The target is a DUF1905 domain-containing protein from Pseudolysinimonas kribbensis: MTASYAFEAELYRWASRREKWLFVSLPADVSEEIGELPAPPRGFESLRVDVTLGASTWRTSIFPGGDGRYTMPVKRAVYEKEGVDEGDTARVSIRLLDVG

The starting binder is a nanobody: QVQLVESGGGLVQAGGSLRLSCAASGSIDDDEDMGWYRQAPGKQRELVAAIGIDEFPWYADSVKGRFTLSRDNAKNTVYLQMNSLKPEDTAVYYCNVTGEKRYWGQGTQVTVSS

Predicted starting complex, target first:
Amino acid sequence: MTASYAFEAELYRWASRREKWLFVSLPADVSEEIGELPAPPRGFESLRVDVTLGASTWRTSIFPGGDGRYTMPVKRAVYEKEGVDEGDTARVSIRLLDVG
Amino acid sequence: QVQLVESGGGLVQAGGSLRLSCAASGSIDDDEDMGWYRQAPGKQRELVAAIGIDEFPWYADSVKGRFTLSRDNAKNTVYLQMNSLKPEDTAVYYCNVTGEKRYWGQGTQVTVSS
């Protein structure tokens, strides 16, 4: 079955000295559900997703965080187009590509 | 088709540094992540650092601030600079390319002695 999730998440700046990188963390319950899917790779590995945020749809990856939550980058082209920034909350929809 | 060759592992004392390299043969699309995973004995493999589709350098919380991932696109090579190494960083480190298929290197051992 296709695994899709929708949630609200706050954009945060990855602690970087050089460039502005924005991320969202997937909610813990969504992250736990994704980690239990029969198709995910061994361990807590990155997964490819199709993402919708506002009027933007693109493909990216989600990465395992140290707190059991997946994190997802929001590329500059998207956050500039959608007018969202660090500290804003956005509604995000994802569809996992590498599962059933 | 991609083949990955890791190098740079070894034995180092706590507080020391190592630099891992992963050279890819063949073409890597811009839509693929490159990065490093590690696996300690008896533990699950974990993602350490990756440079993603948008060239974001992502790091696991346990290594943030100590490890730096960089990429040399002319050489199809990613590097993991590991500073302030701790015994808990001891593991086999695997290079990975993730797209529609996943490609793995054979792994390089990093051992950090106290």

The site combines an aromatic patch, including target Trp14, Trp21 and Phe63, with a polar stretch around target Glu45, Ser46, Arg48 and Ser61. Every structure and binding outcome here is computed rather than measured. Numbering runs sequentially along each chain, and each mutant is built on and compared with the baseline, the best design so far.

## Tyrosine at 58

The binder's Trp58, in CDR2, rests against target Trp14, Phe23, Phe63 and Pro64 and hydrogen-bonds to target Thr71. Does tyrosine in place of Trp58 make a better binder? No, it is predicted to be worse.

The mutant has no reliable pose to inspect, but the smaller ring may cover the aromatic patch less fully.

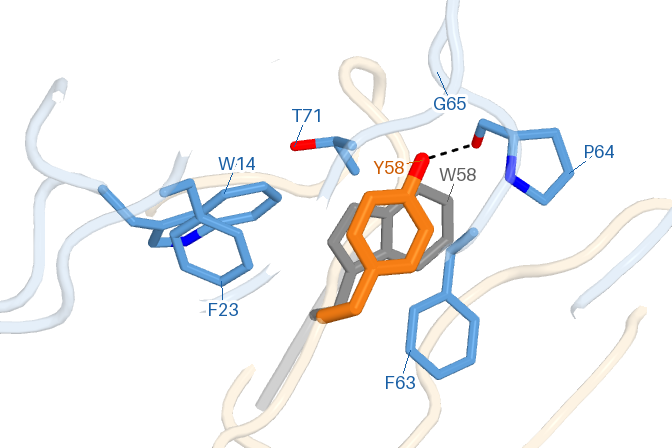
Tyrosine (orange) in place of Trp58 (gray), with target residues including Trp14, Phe63 and Thr71 in blue. Throughout, dashed lines are the polar contacts of just the one model drawn; the text follows the consensus of the predictions, so the two can differ.

## Tyrosine at 58, arginine at 98

Tyrosine in place of Trp58 now comes with arginine in place of Thr98, a CDR3 residue that grazes target Ser46. Does the pair undermine what the baseline does well? Yes, predicted binding suffers.

The pose is again uncertain. Arginine evidently fails to make up for the missing tryptophan.

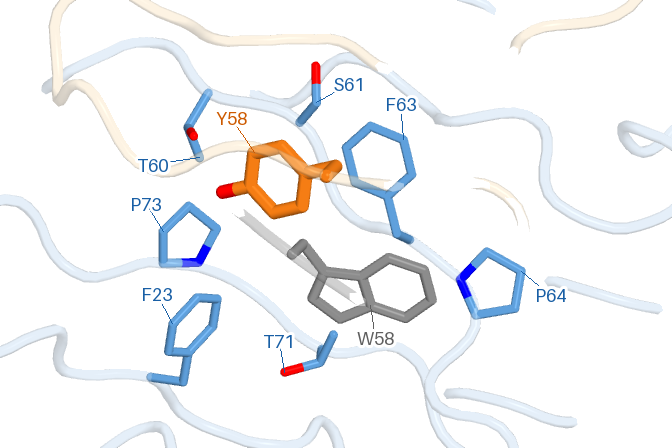
Tyrosine in place of Trp58, near target Phe23, Phe63, Pro64 and Thr71.

## Tyrosine at 57

Pro57 in CDR2 leans on target Trp21. With tyrosine in place of Pro57, is the nanobody predicted to bind more strongly? Yes, and this mutant becomes the baseline.

The contacts don't readily explain why. Tyr57 finds no consistent partner, and although the binder's Ile53 gains a backbone hydrogen bond to target Ser61, its Trp58 lets go of target Phe23 and Thr71. Removing proline's backbone constraint may let the loop settle differently.

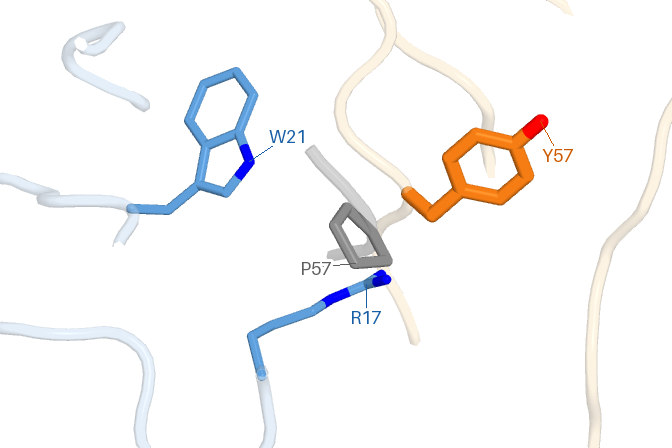
Tyrosine in place of Pro57, with target Arg17 and Trp21.

## Serine at 100

Glu100 in CDR3 only brushes target Arg48 and Asp98. Where does serine in place of Glu100 leave the binder? Level with the baseline in predicted binding, so glutamate stays.

Serine makes the same glancing contacts, suggesting that the negative charge contributes little here.

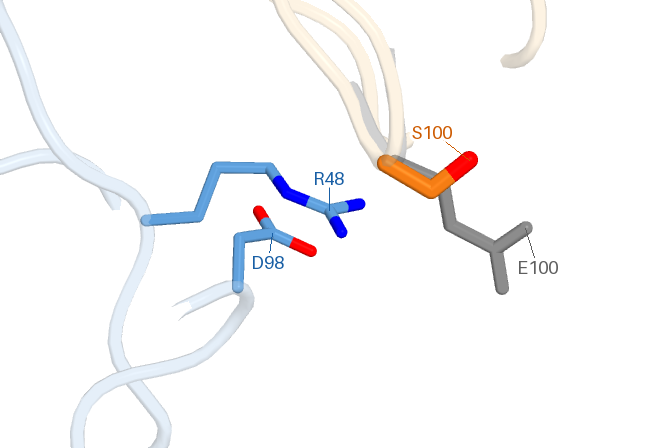
Serine in place of Glu100, with target Arg48 and Asp98.

## Positions 58 and 98 alongside Tyr57

In this baseline, Trp58 touches target Trp14, Phe63 and Pro64, while Thr98 skims target Ser46 and Arg48. Does the binder attach better with tyrosine in place of Trp58 and arginine in place of Thr98? No, it is predicted to attach less well.

Tyr58 meets target Trp14, Phe63 and Thr71 and hydrogen-bonds to the backbone of target Pro64, while Arg98 forms salt bridges with target Glu45 and Asp98. However, the binder's Asp31 and Ile53 lose backbone hydrogen bonds, and its Tyr37 comes off target Glu45. The new contacts may not repay this disruption and the smaller ring.

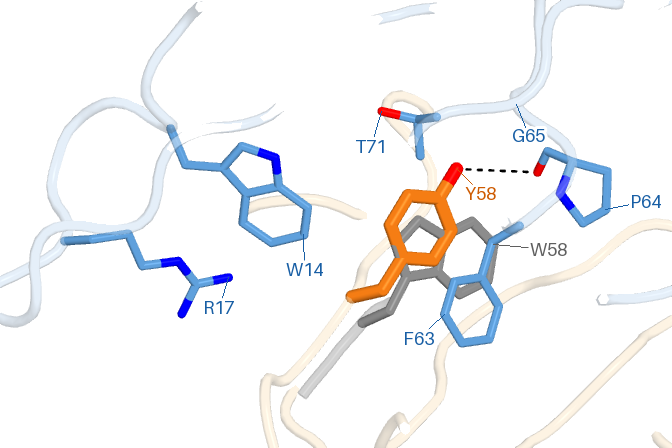
Tyrosine in place of Trp58, among target Trp14, Phe63, Pro64 and Thr71.

## Glutamate at 59, tyrosine at 99

Tyr59 in CDR2 lightly touches target Trp14, and Gly99 in CDR3 just reaches target Arg48 and Asp98. Do glutamate in place of Tyr59 and tyrosine in place of Gly99 improve recognition? No, predicted recognition worsens.

No dependable pose emerges. A bulky ring could crowd CDR3, or a charge could be unwelcome beside the aromatic patch, but the two effects cannot be separated.

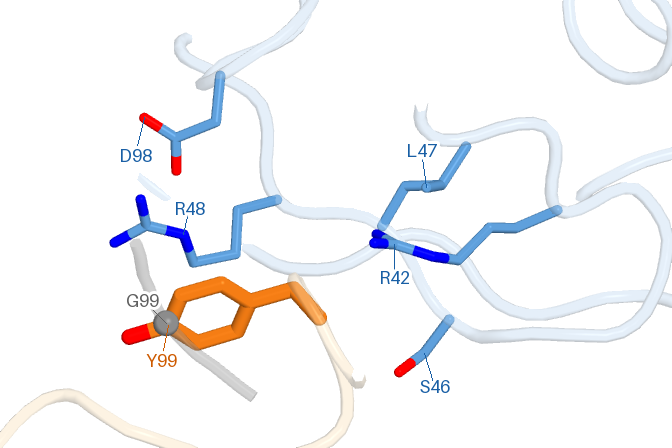
Tyrosine in place of Gly99, laid onto the baseline's pose near target Ser46, Arg48 and Asp98.

## Tyrosine at 33

Asp33 in CDR1 hydrogen-bonds to target Ser46 and Ser61. Does tyrosine in place of Asp33 give the better binder? No, the prediction is far worse.

The mutant cannot be placed with confidence. A compact carboxylate can accept hydrogen bonds from both serines, an arrangement that a large ring probably cannot reproduce.

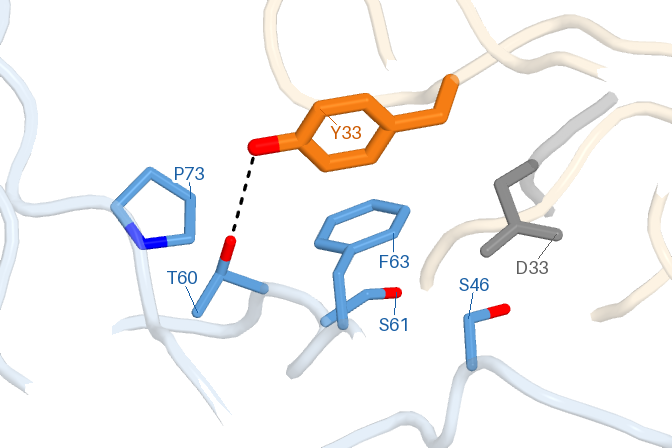
Tyrosine in place of Asp33, with target Ser46, Ser61 and Phe63.

## Glycine at 53, threonine at 102

Ile53 in CDR2 lies against target Arg59 and Thr60, its backbone bonded to target Ser61. Arg102 in CDR3 forms a salt bridge with target Glu45 and a hydrogen bond to the backbone of target Ser46. Do glycine in place of Ile53 and threonine in place of Arg102 undermine the baseline? Yes, predicted binding falls sharply.

There is no trustworthy pose. Threonine lacks arginine's reach and charge, and glycine may loosen CDR2, so both could contribute.

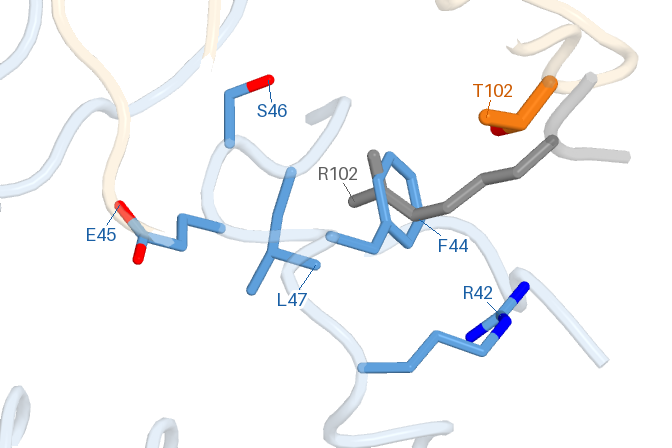
Threonine in place of Arg102, near target Phe44, Glu45 and Ser46.

## Valine at 53

Valine in place of Ile53 trims one carbon from the side chain touching target Arg59 and Thr60. Is the mutant predicted to bind more strongly? No, it appears comparable and is not kept.

Val53 has no lasting target contact, and several polar links disappear, including Asp33's bond to target Ser46. In exchange, the binder's Asp33 pairs with target Arg48, and framework Glu46 and Leu47 meet target Phe44 and Phe63, respectively. Gains and losses seem to cancel.

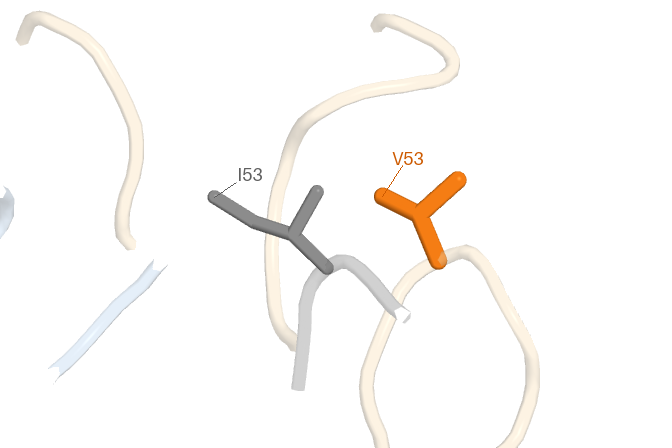
Valine in place of Ile53, with the baseline binder laid onto the mutant's pose.

## Threonine at 102

Threonine in place of Arg102, on its own, removes the side chain holding target Glu45 and Ser46. Where does this mutant stand? Behind the baseline, according to the prediction.

Thr102 keeps no regular contact, and the binder's Tyr37 also loses its hydrogen bond to target Ser46. A long, positive side chain probably helps secure this target loop.

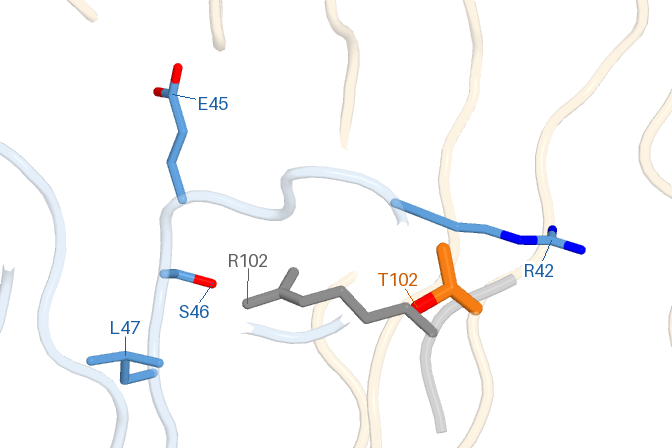
Threonine in place of Arg102, with target Arg42, Glu45, Ser46 and Leu47.

## Asparagine at 31, alanine at 53

Asp31 in CDR1 forms salt bridges with target Arg48 and Arg59, plus a backbone hydrogen bond to the former. Asparagine in place of Asp31 comes with alanine in place of Ile53, the neighbor of target Arg59 and Thr60. Does the binder attach better? No, it is expected to attach about as before, and the baseline stands.

Asn31 retains only the backbone bond, and Ala53 has no steady partner. As with valine at 53, the binder's Asp33 picks up target Arg48, which may offset the lost salt bridges.

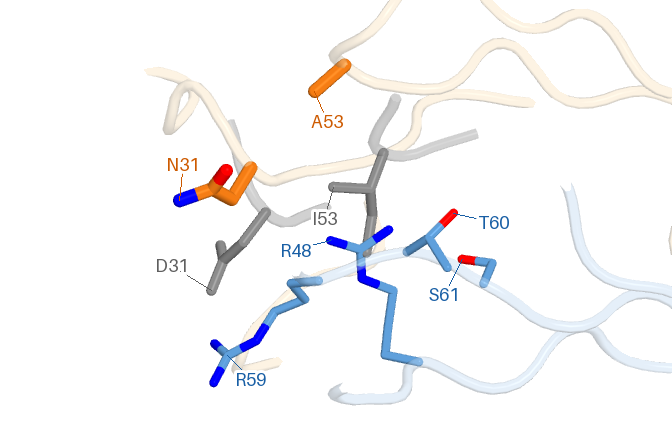
Asparagine in place of Asp31 and alanine in place of Ile53, with target Arg48, Arg59, Thr60 and Ser61.

## Tyrosine at 56, aspartate at 99

Phe56 in CDR2 nestles among target Trp14, Trp21 and Phe23, while Gly99 grazes target Arg48 and Asp98. Do tyrosine in place of Phe56 and aspartate in place of Gly99 improve recognition? No, it is predicted to worsen greatly.

Without a reliable pose, the cause is uncertain. A hydroxyl may be costly to bury among rings, while aspartate may repel target Asp98 or strain a turn that needs glycine.

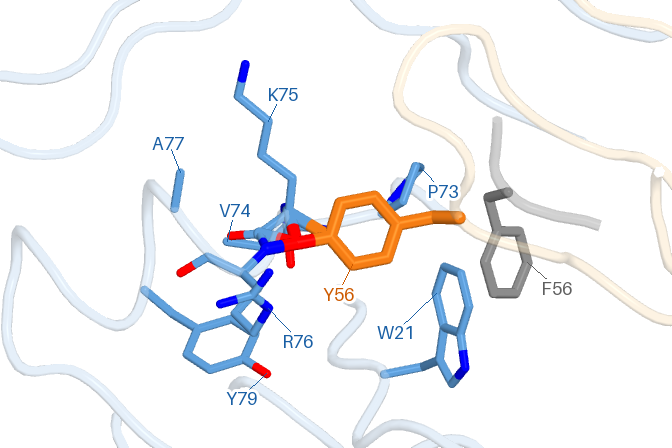
Tyrosine in place of Phe56, near target Trp21, Pro73 and Lys75.

## Arginine at 100

Arginine in place of Glu100 reverses a charge at the fringe of target Arg48 and Asp98. Is this the better binder? No, it is predicted to be comparable, so the swap is dropped.

Contact remains faint. With negative, neutral and positive side chains all faring alike, this position seems to matter little.

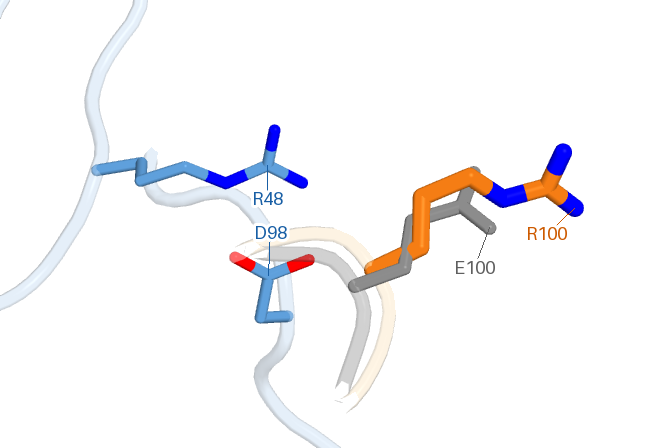
Arginine in place of Glu100, with target Arg48 and Asp98.

## Glutamate at 31

Glutamate in place of Asp31 lengthens the acid that pairs with target Arg48 and Arg59. Does that undermine the baseline? No, the mutant keeps pace in the prediction, though it is not carried forward.

Glu31 keeps the backbone bond to target Arg48 but forms a salt bridge only with target Arg59. Asparagine also preserves that backbone bond, which may matter more than the exact charge pairing.

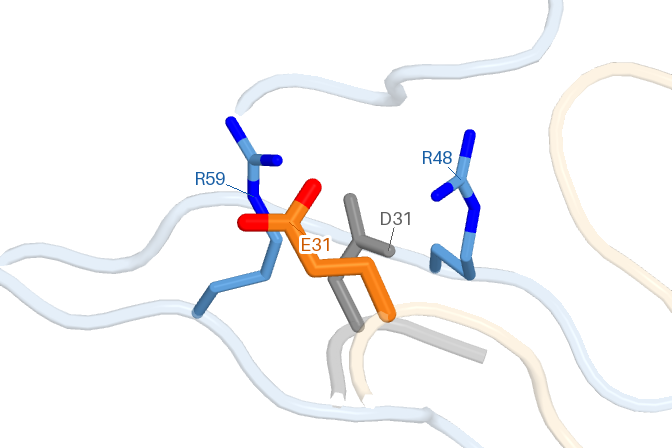
Glutamate in place of Asp31, with target Arg48 and Arg59.

## Threonine at 52, alanine at 53

In CDR2, Gly52 hardly reaches target Phe63, while Ile53 contacts target Arg59, Thr60 and Ser61. With threonine in place of Gly52 and alanine in place of Ile53, is binding predicted to be stronger? Yes, much stronger, and both swaps enter the baseline.

Thr52 presses against target Phe63, joined by the binder's Leu47 and Phe56. Ala53 has no consistent contact, and the binder's Asp33 trades target Ser46 for a salt bridge with target Arg48. Alanine brings no gain when paired with Asn31, so threonine filling space beside the ring is the likelier cause, though it is untested alone and may need its smaller neighbor.

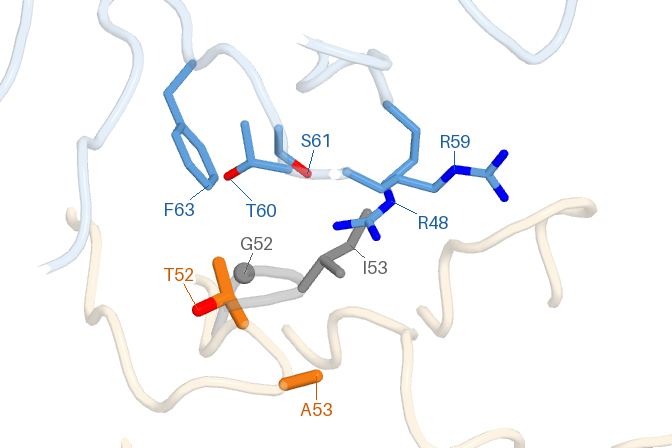
Threonine in place of Gly52 and alanine in place of Ile53, near target Arg59, Thr60, Ser61 and Phe63.

## Tyrosines at 31 and 56

The binder's Asp31 now holds target Arg48, and its Phe56 touches target Trp14, Trp21, Phe63 and Pro73. Does it attach better with tyrosine in place of both Asp31 and Phe56? No, it is predicted to attach far less well.

Tyr31 loses both the salt bridge and the backbone bond. Tyr56 stays in the aromatic patch, but neither it nor the binder's Trp58 still rests on target Trp14. Either swap could be responsible.

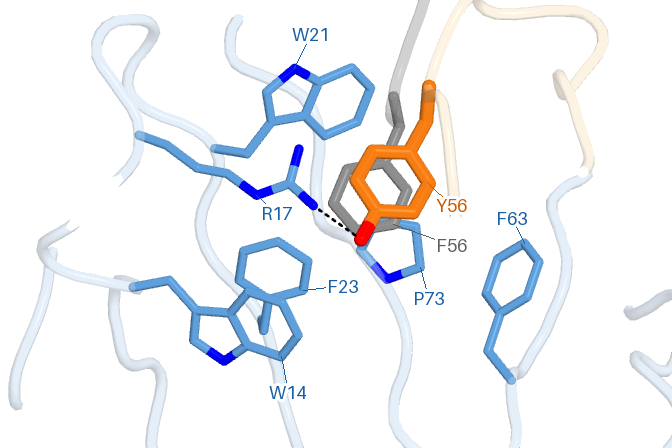
Tyrosine in place of Phe56, among target Trp14, Trp21, Phe23 and Phe63.

## What this target wants

The best design, predicted to bind far better than the start, carries Thr52, Ala53 and Tyr57: QVQLVESGGGLVQAGGSLRLSCAASGSIDDDEDMGWYRQAPGKQRELVAAITADEFYWYADSVKGRFTLSRDNAKNTVYLQMNSLKPEDTAVYYCNVTGEKRYWGQGTQVTVSS

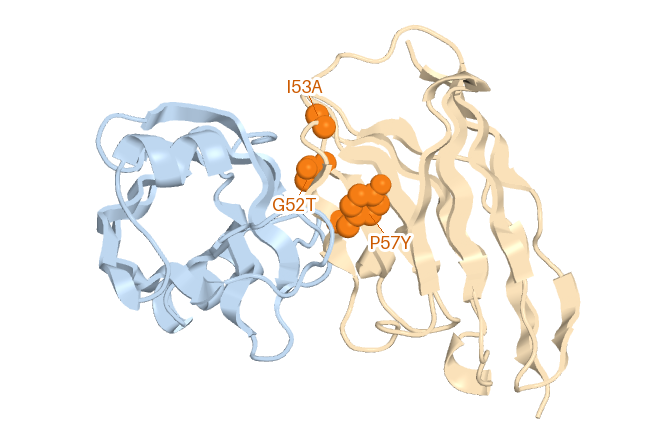
The final complex, with the target pale blue, the binder pale orange and the changed side chains as orange spheres.

The predictions favor close packing over the target's aromatic patch. The binder's Leu47, Thr52, Phe56 and Trp58 surround target Phe63, with the two rings also covering target Trp14. Threonine at 52 is favored together with alanine at 53. Tyrosine is preferred to proline at 57 and, in the final model, rests on target Arg18.

On the polar side, the predictions favor a short acid at binder position 33 for target Arg48 and Ser61, and arginine at 102 for target Glu45, Ser46 and Asp98. Position 31 appears to accept aspartate, glutamate or asparagine, each keeping the backbone bond to target Arg48, while position 100 tolerates either charge.

The swaps to avoid are tyrosine at 33 or 58 and threonine at 102. Tyrosine at 31 or 56, glycine at 53, glutamate at 59, arginine at 98 and tyrosine or aspartate at 99 deserve caution, although their poorer predictions come only from paired swaps.